Designing a minibinder against UPF0178 protein E7547_10240

The target was UPF0178 protein E7547_10240 from Oscillospiraceae.

Target sequence: MKIIIDADACPVVDIAVGIAKERNLECILVCDNTHFIQKDGAVTVIVDKGADSADCKIANLTEKSDVVITQDYGLAALVLGKGGKALNQNGLIYTDANIENLLFTRFIGKKERMAGNRTKGPKKRTAQNDADFIKAFNLCLDCN

Starting binder sequence: SEREIVEELLRELVREYGGDERVKRETLEEYRRYRKRIEVRDYKQIRALLKVIFFDVLPELQQ

This is the structural model for those sequences.
Amino acid sequence: MKIIIDADACPVVDIAVGIAKERNLECILVCDNTHFIQKDGAVTVIVDKGADSADCKIANLTEKSDVVITQDYGLAALVLGKGGKALNQNGLIYTDANIENLLFTRFIGKKERMAGNRTKGPKKRTAQNDADFIKAFNLCLDCN
Amino acid sequence: SEREIVEELLRELVREYGGDERVKRETLEEYRRYRKRIEVRDYKQIRALLKVIFFDVLPELQQ
Repeated sequence: MKIIIDADACPVVDIAVGIAKERNLECILVCDNTHFIQKDGAVTVIVDKGADSADCKIANLTEKSDVVITQDYGLAALVLGKGGKALNQNGLIYTDANIENLLFTRFIGKKERMAGNRTKGPKKRTAQNDADFIKAFNLCLDCN
Repeated sequence: SEREIVEELLRELVREYGGDERVKRETLEEYRRYRKRIEVRDYKQIRALLKVIFFDVLPELQQ
């Protein structure tokens, strides 16, 4: 079992690497060449070129029982297809039961923006978001 | 074959979620493009990749 982090714009990298170190688990950070992230206790894999390069690399690295941290519902669906577990930075655990609705919800959001409807700006991250992530991440690691 | 599986799954997705011939064509083109870079080995993985692409294509072509 290894932990793979979609590290670009991920606010929980330090938390996840810390937990991986405590559990003696292999931890891989995947980021593109415009943003180098290095953390003690993790191996950084740098992908070149294109928005899809990190997603493709993570999908191909994922084996059964791996745990992937990502905001991308598409990548999460691919991880579940490989037999891995996936969660986001706020503690949402992706499952076979919720993934199709999440992909469909992304479709509805795109349609509303294309129609000119306003969407809310980004929410400020809170300590509760970190706590929710820690709980969900430990659940994913414990249920392997 | 993988092509036959993809075509059947795409028909099912269009039946359930909508889409026209442009959506089908673009989804197949993007699926072939991603398959050059993403490994899939079974029905579940093929289905996962196709769904991701289909839902990305659907909003952009139906406005």

All structures and changes in binding described here were computed, and none was measured.

Trial 1 made the binder mutation Tyr17His, which tied on predicted affinity with the running best, at that point the starting design. In helix 1, Tyr17 had hydrogen-bonded to target Glu100 and rested against both Glu100 and Phe104. The smaller histidine only grazed Glu100. The tie suggested that the tyrosine's contacts added little, and the mutation was not kept.

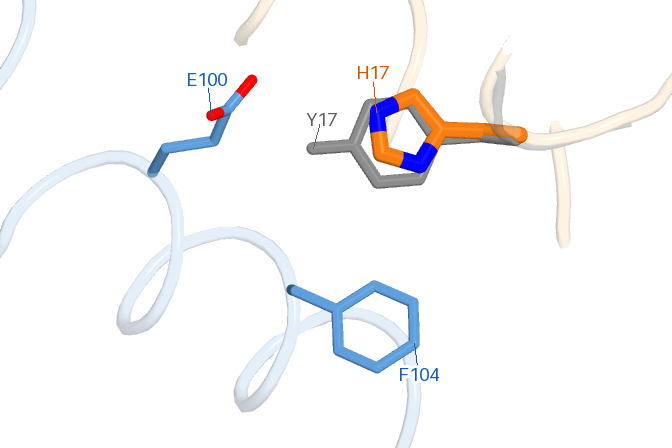
Tyr17His with target Glu100 and Phe104, showing the old side chain in gray, the new one in orange and target residues in blue. Each close-up shows one of several predicted models, with close polar atoms joined by dashes; the discussion ignores those that don't recur across predictions.

Where Arg33His was made, in trial 2, the binder's predicted affinity was preserved. Arg33, in helix 2, had only brushed target Asp52, and histidine made no lasting contact with the target. There was apparently little to lose here, and the running best stayed as it was.

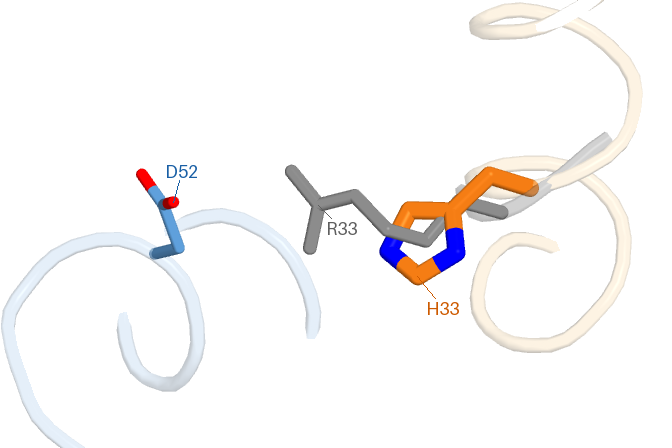
Arg33His beside target Asp52.

Swapped into the running best in trial 3, Leu49Arg severely impaired predicted binding. Leu49, in helix 3, had lain against target Leu78, pairing two nonpolar side chains. With arginine, the binder could not be placed reliably on the target, so its new contacts were unknown. A long, charged side chain was probably a poor match for this hydrophobic spot.

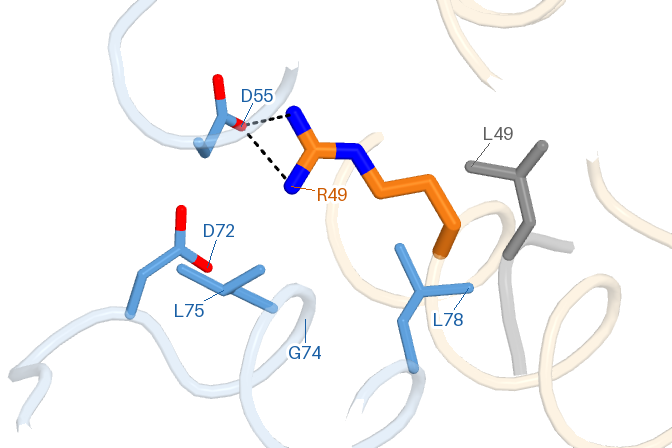
Leu49Arg with target Asp55, Asp72, Gly74, Leu75 and Leu78.

In trial 4, Tyr17Leu/Glu39Lys seemed to leave predicted affinity lower. Leu17 held none of the tyrosine's contacts with target Glu100 and Phe104. In the binder's loop, Lys39 kept the hydrogen bonds to target Asn60 and Lys82, which came from its backbone. Elsewhere, binder Lys44 lost its salt bridge to target Asp96. Neither mutation could be blamed alone, especially since histidine had given up much the same contacts at position 17 without cost.

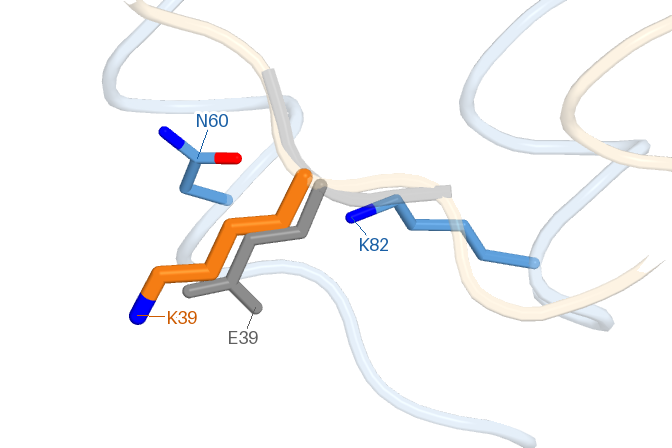
Glu39Lys with target Asn60 and Lys82.

Against the running best, the Asp56Arg variant of trial 5 won on predicted affinity. Asp56, in helix 3, had formed a salt bridge with target Arg106. Arginine reversed the charge and changed partners, bridging to target Asp52 instead. It also lay close to the like charge of Arg106, but the new pairing, perhaps helped by the longer side chain, appeared to outweigh that repulsion. Asp56Arg was carried forward.

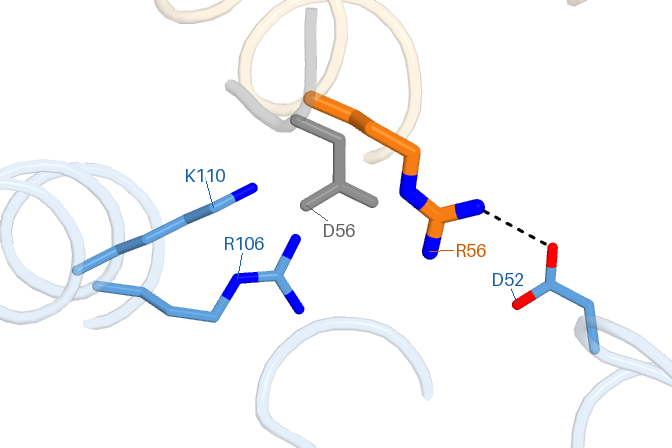
Asp56Arg with target Asp52, Arg106 and Lys110.

When trial 6 introduced Pro59Glu, predicted affinity slipped. Pro59, in helix 3, had sat against target Phe107. Glutamate kept that contact, leaned on target Lys110 and formed a salt bridge with target Arg106. However, the neighboring binder residue Glu60 lost its own salt bridge to Lys110, which may have outweighed the gains. The running best retained its proline.

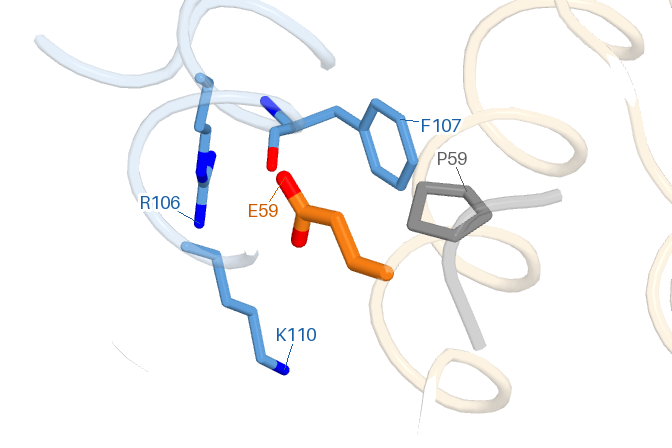
Pro59Glu with target Arg106, Phe107 and Lys110.

Put into the running best in trial 7, Leu49Val/Phe55Leu greatly weakened predicted binding. Both positions lay in helix 3, where Leu49 had met target Leu78 and Phe55 had covered target Leu103 and Phe104. The variant gave no dependable bound structure. Both replacements were hydrophobic but smaller, so they may have left the interface underfilled, although their separate effects could not be told apart.

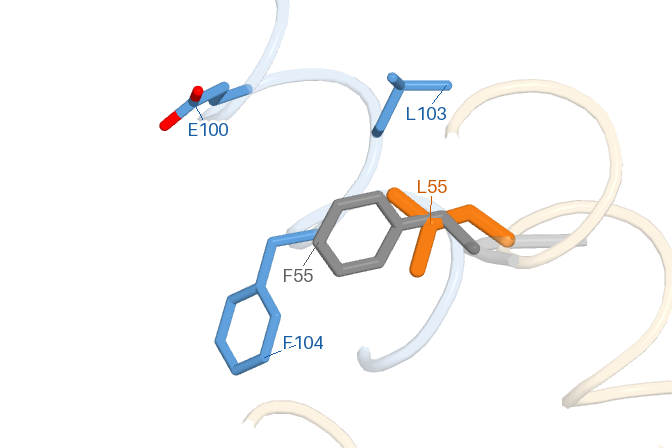
Phe55Leu with target Glu100, Leu103 and Phe104.

In trial 8, Lys51Met/Gln62Leu appeared to leave computed affinity higher. Lys51, in helix 3, had formed a salt bridge with target Glu100, whereas methionine nestled against Glu100 and Leu103. Binder Arg47 took over the pairing with Glu100. Near the binder's C terminus, Gln62 had lacked a stable partner, but leucine reached target Phe107. The pair plausibly helped by burying more nonpolar surface while Glu100 still had a countercharge. Neither was tested alone, and both were carried forward.

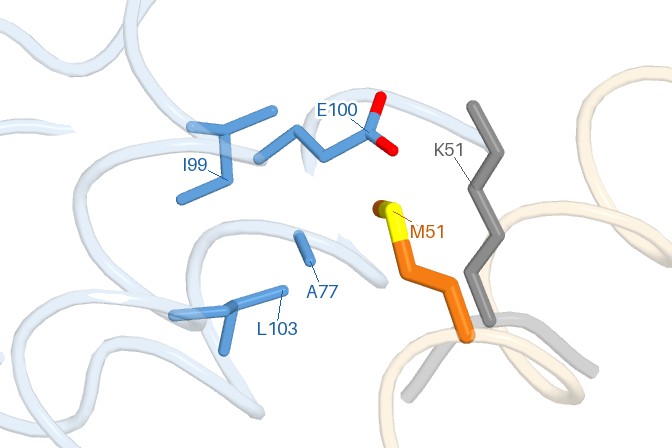
Lys51Met with target Ala77, Ile99, Glu100 and Leu103.

The Phe55Tyr variant of trial 9 lost to the running best on predicted affinity. Tyrosine kept the ring's contacts with target Leu103 and Phe104 and added one with Phe107. Meanwhile, binder Tyr17 no longer packed against target Glu100, and binder Met51 came away from Leu103. Making room for the polar hydroxyl may have disturbed the surrounding fit by more than the extra contact was worth.

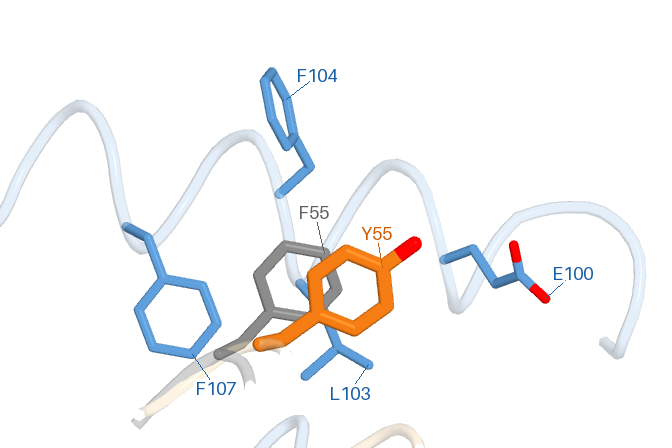
Phe55Tyr with target Glu100, Leu103, Phe104 and Phe107.

With Glu16Gln in trial 10, modelled affinity held steady. Glu16, in helix 1, had placed a negative charge near target Glu100, and the neutral glutamine made only glancing contact with that residue. Removing a like charge can help, but this repulsion was probably weak to begin with. The mutation was not adopted.

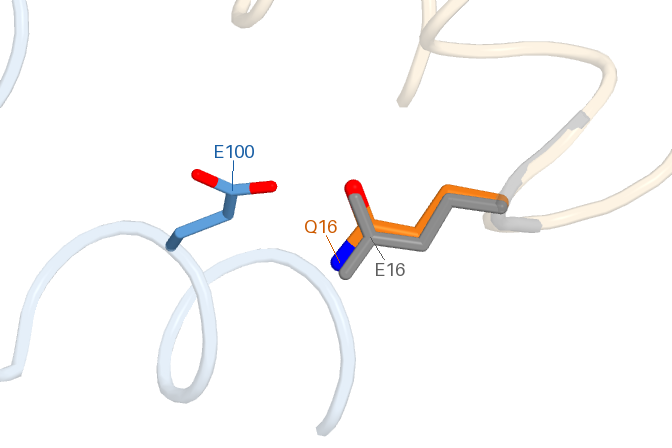
Glu16Gln beside target Glu100.

Introduced in trial 11, Lys44Asp/Met51Leu impaired predicted binding. Lys44, early in helix 3, had made three kinds of contact with the target: a hydrogen bond to the Leu80 backbone, packing against Gly81 and a salt bridge with Asp96. The short, negative aspartate retained only a faint touch on Gly81, and binder Gln45 also lost its packing there. Leu51 met target Glu100 and Leu103 as methionine had. The contacts therefore pointed to Lys44Asp as the likelier cause, though no variant isolated it.

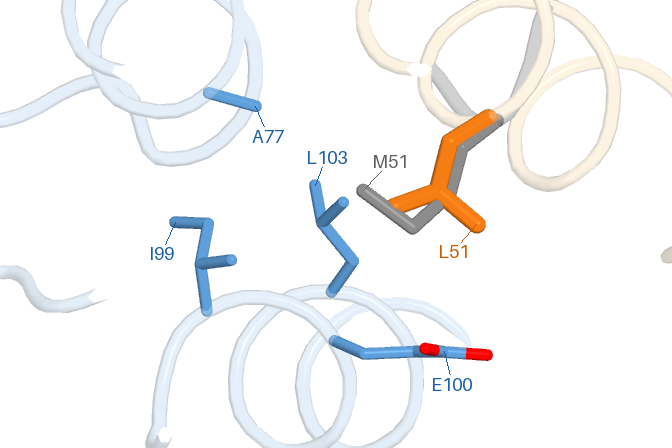
Met51Leu with target Ala77, Ile99, Glu100 and Leu103.

In trial 12, Leu13Val seemed to lower predicted affinity. Leu13, in helix 1, had scarcely reached target Glu100, and valine had no persistent target contact, so direct contacts explained little. Binder Met51 did lose its hold on target Leu103. Valine is shorter than leucine and less suited to a helix, and it may have altered how the binder supported its binding face.

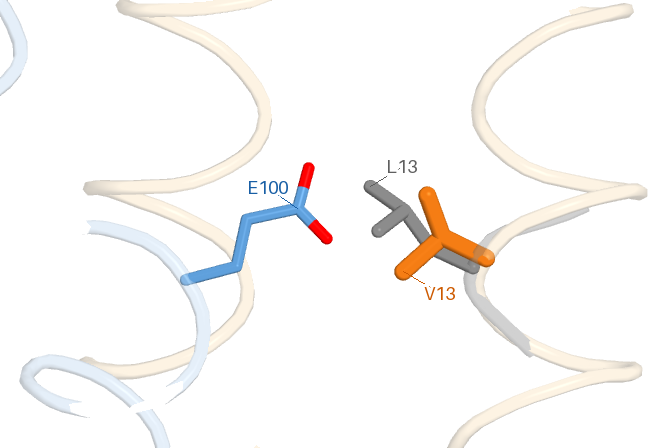
Leu13Val beside target Glu100.

Against the running best, the Leu49Asn variant of trial 13 lost heavily on predicted affinity. Asparagine hardly met target Leu78, where leucine had packed, and the backbone of binder Glu39 lost its hydrogen bond to target Lys82. Since asparagine is branched like leucine but polar and somewhat smaller, the result suggested that this site needed a substantial nonpolar surface.

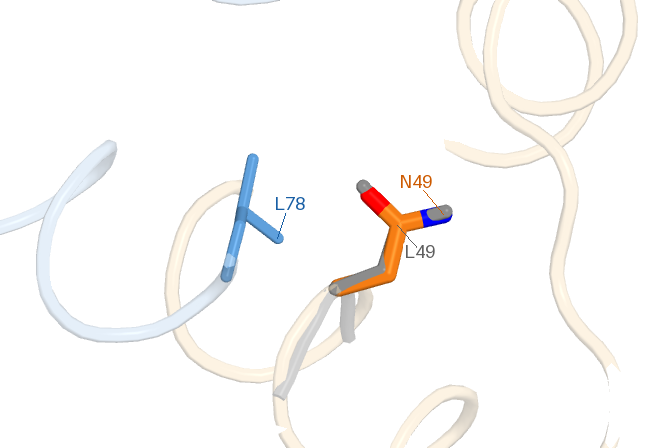
Leu49Asn beside target Leu78.

Where trial 14 made Arg37Leu, predicted affinity was essentially unchanged. Arg37, in helix 2, had donated a hydrogen bond to the backbone of target Ala51. Leucine could not, but it still lay against target Cys56 and kept its own backbone hydrogen bond to target Asn60. The charged tip thus seemed dispensable, though the running best kept arginine.

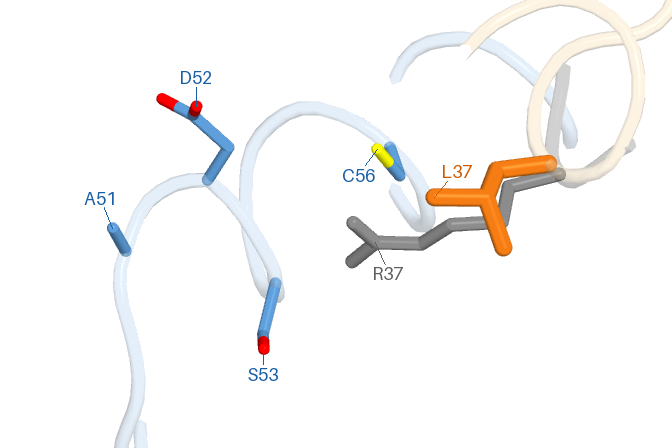
Arg37Leu with target Ala51, Asp52, Ser53 and Cys56.

Swapped into the running best in trial 15, Leu49His sharply reduced predicted binding. Histidine still rested on target Leu78, yet the backbone hydrogen bond from binder Glu39 to target Lys82 was again lost. Contact alone was evidently insufficient: a flat, polar ring probably could not reproduce leucine's hydrophobic fit.

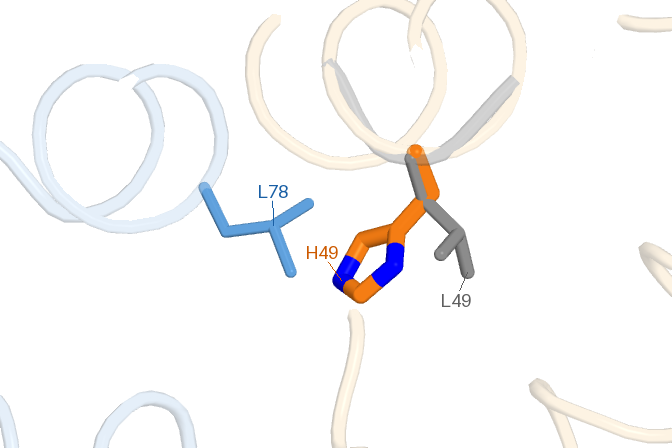
Leu49His beside target Leu78.

In trial 16, the reversion Arg56Asp appeared to leave computed affinity lower. In the running best, Arg56 formed salt bridges with both Asp52 and Asp55 of the target, despite the nearby target Arg106. Aspartate gave these up and paired with Arg106 again. This agreed with trial 5 and suggested that the acidic patch was the better partner for position 56, so arginine stayed.

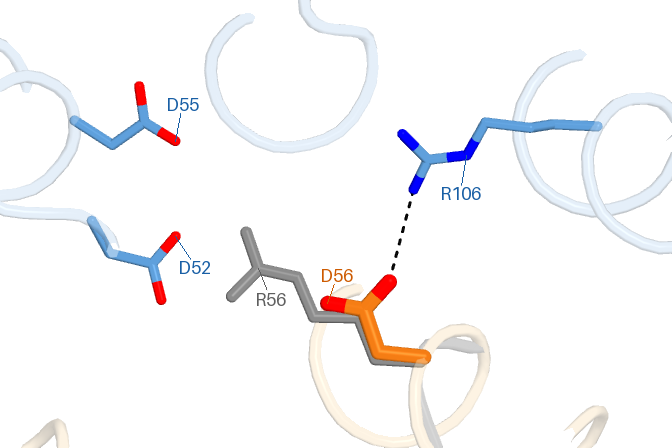
Arg56Asp with target Asp52, Asp55 and Arg106.

The Glu39Arg variant of trial 17 tied with the running best on predicted affinity. Arginine preserved the loop's backbone hydrogen bonds to target Asn60 and Lys82, and it also lay along Asn60 and hydrogen-bonded to that residue's backbone. Since neither the charge reversal nor the added contacts made a difference, position 39 probably contributed mainly through its main chain. The mutation was not kept.

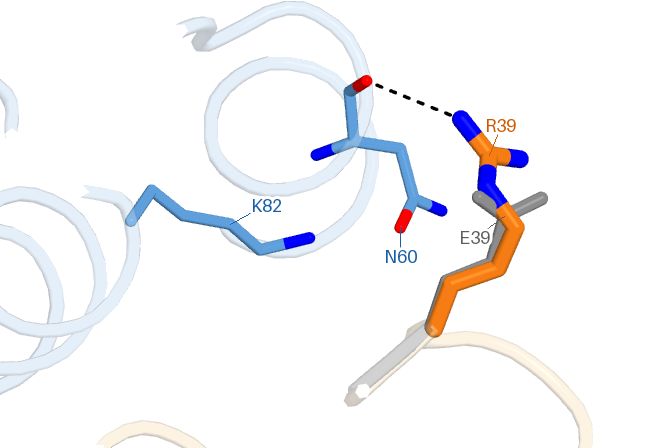
Glu39Arg with target Asn60 and Lys82.

When Pro59Glu was made again in trial 18, predicted affinity climbed. Proline had been touching target Phe107 and Lys110, and glutamate kept both contacts while adding the salt bridge to target Arg106. Its contacts matched those in trial 6, but the binder now carried Lys51Met/Gln62Leu. This time binder Leu62 gained packing against Lys110, and no loss of a salt bridge from binder Glu60 was seen. Those changed surroundings may explain why the same mutation had opposite outcomes. Pro59Glu was carried forward.

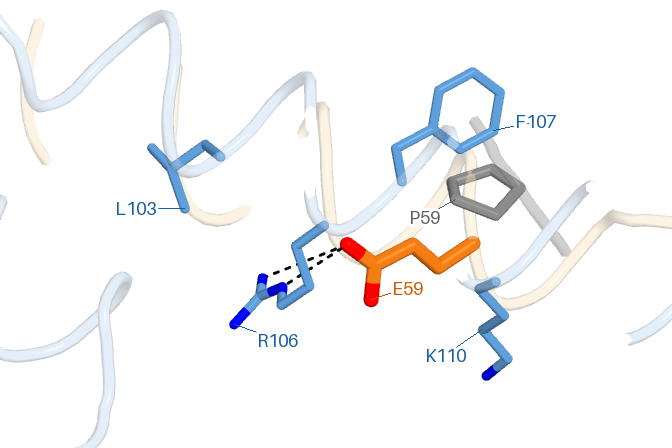
Pro59Glu with target Leu103, Arg106, Phe107 and Lys110.

The best design overall was Lys51Met/Asp56Arg/Pro59Glu/Gln62Leu. It was predicted to bind far better than the starting design, and its interface was modelled with confidence.

Final binder sequence: SEREIVEELLRELVREYGGDERVKRETLEEYRRYRKRIEVRDYKQIRALLMVIFFRVLEELLQ

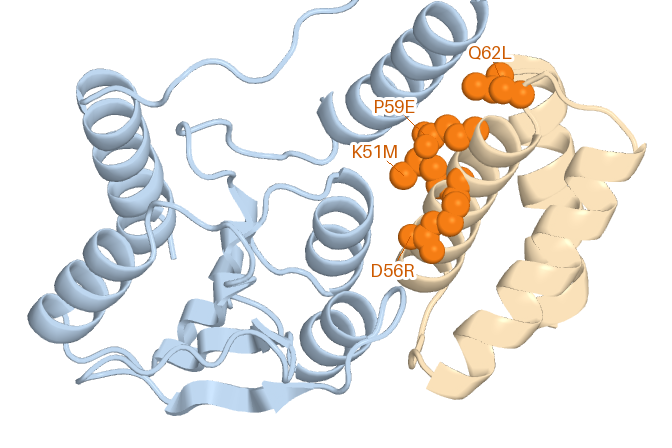
The whole final complex, with the target in pale blue, the binder in pale orange and the side chains that differ from the start as orange spheres.

Taken together, the predictions favored an interface carried by a hydrophobic face on binder helix 3. They preferred leucine at position 49, against target Leu78, and phenylalanine at 55, against target Leu103 and Phe104. Binder Val52 and Leu58 extended this face but were never varied. Methionine at 51 and leucine at 62 were favored as a pair, adding nonpolar contact with target Leu103 and Phe107 while binder Arg47 paired with target Glu100.

Around that face, the predictions favored complementary charges: arginine at binder position 56 for target Asp52, glutamate at 59 for target Arg106 once Met51 and Leu62 were present, and probably lysine at 44 for target Asp96. Binder positions 37 and 39 supplied backbone hydrogen bonds, and each tolerated a very different side chain. Single mutations at 16, 17 and 33 also made little difference.

Above all, the predictions argued against polar or charged residues at binder position 49, and against shrinking 49 and 55 together. They also disfavored tyrosine at 55, aspartate at 56, valine at 13, and the pairs Tyr17Leu/Glu39Lys and Lys44Asp/Met51Leu. On this target, added contacts tended to improve predicted binding only when the neighboring ones survived.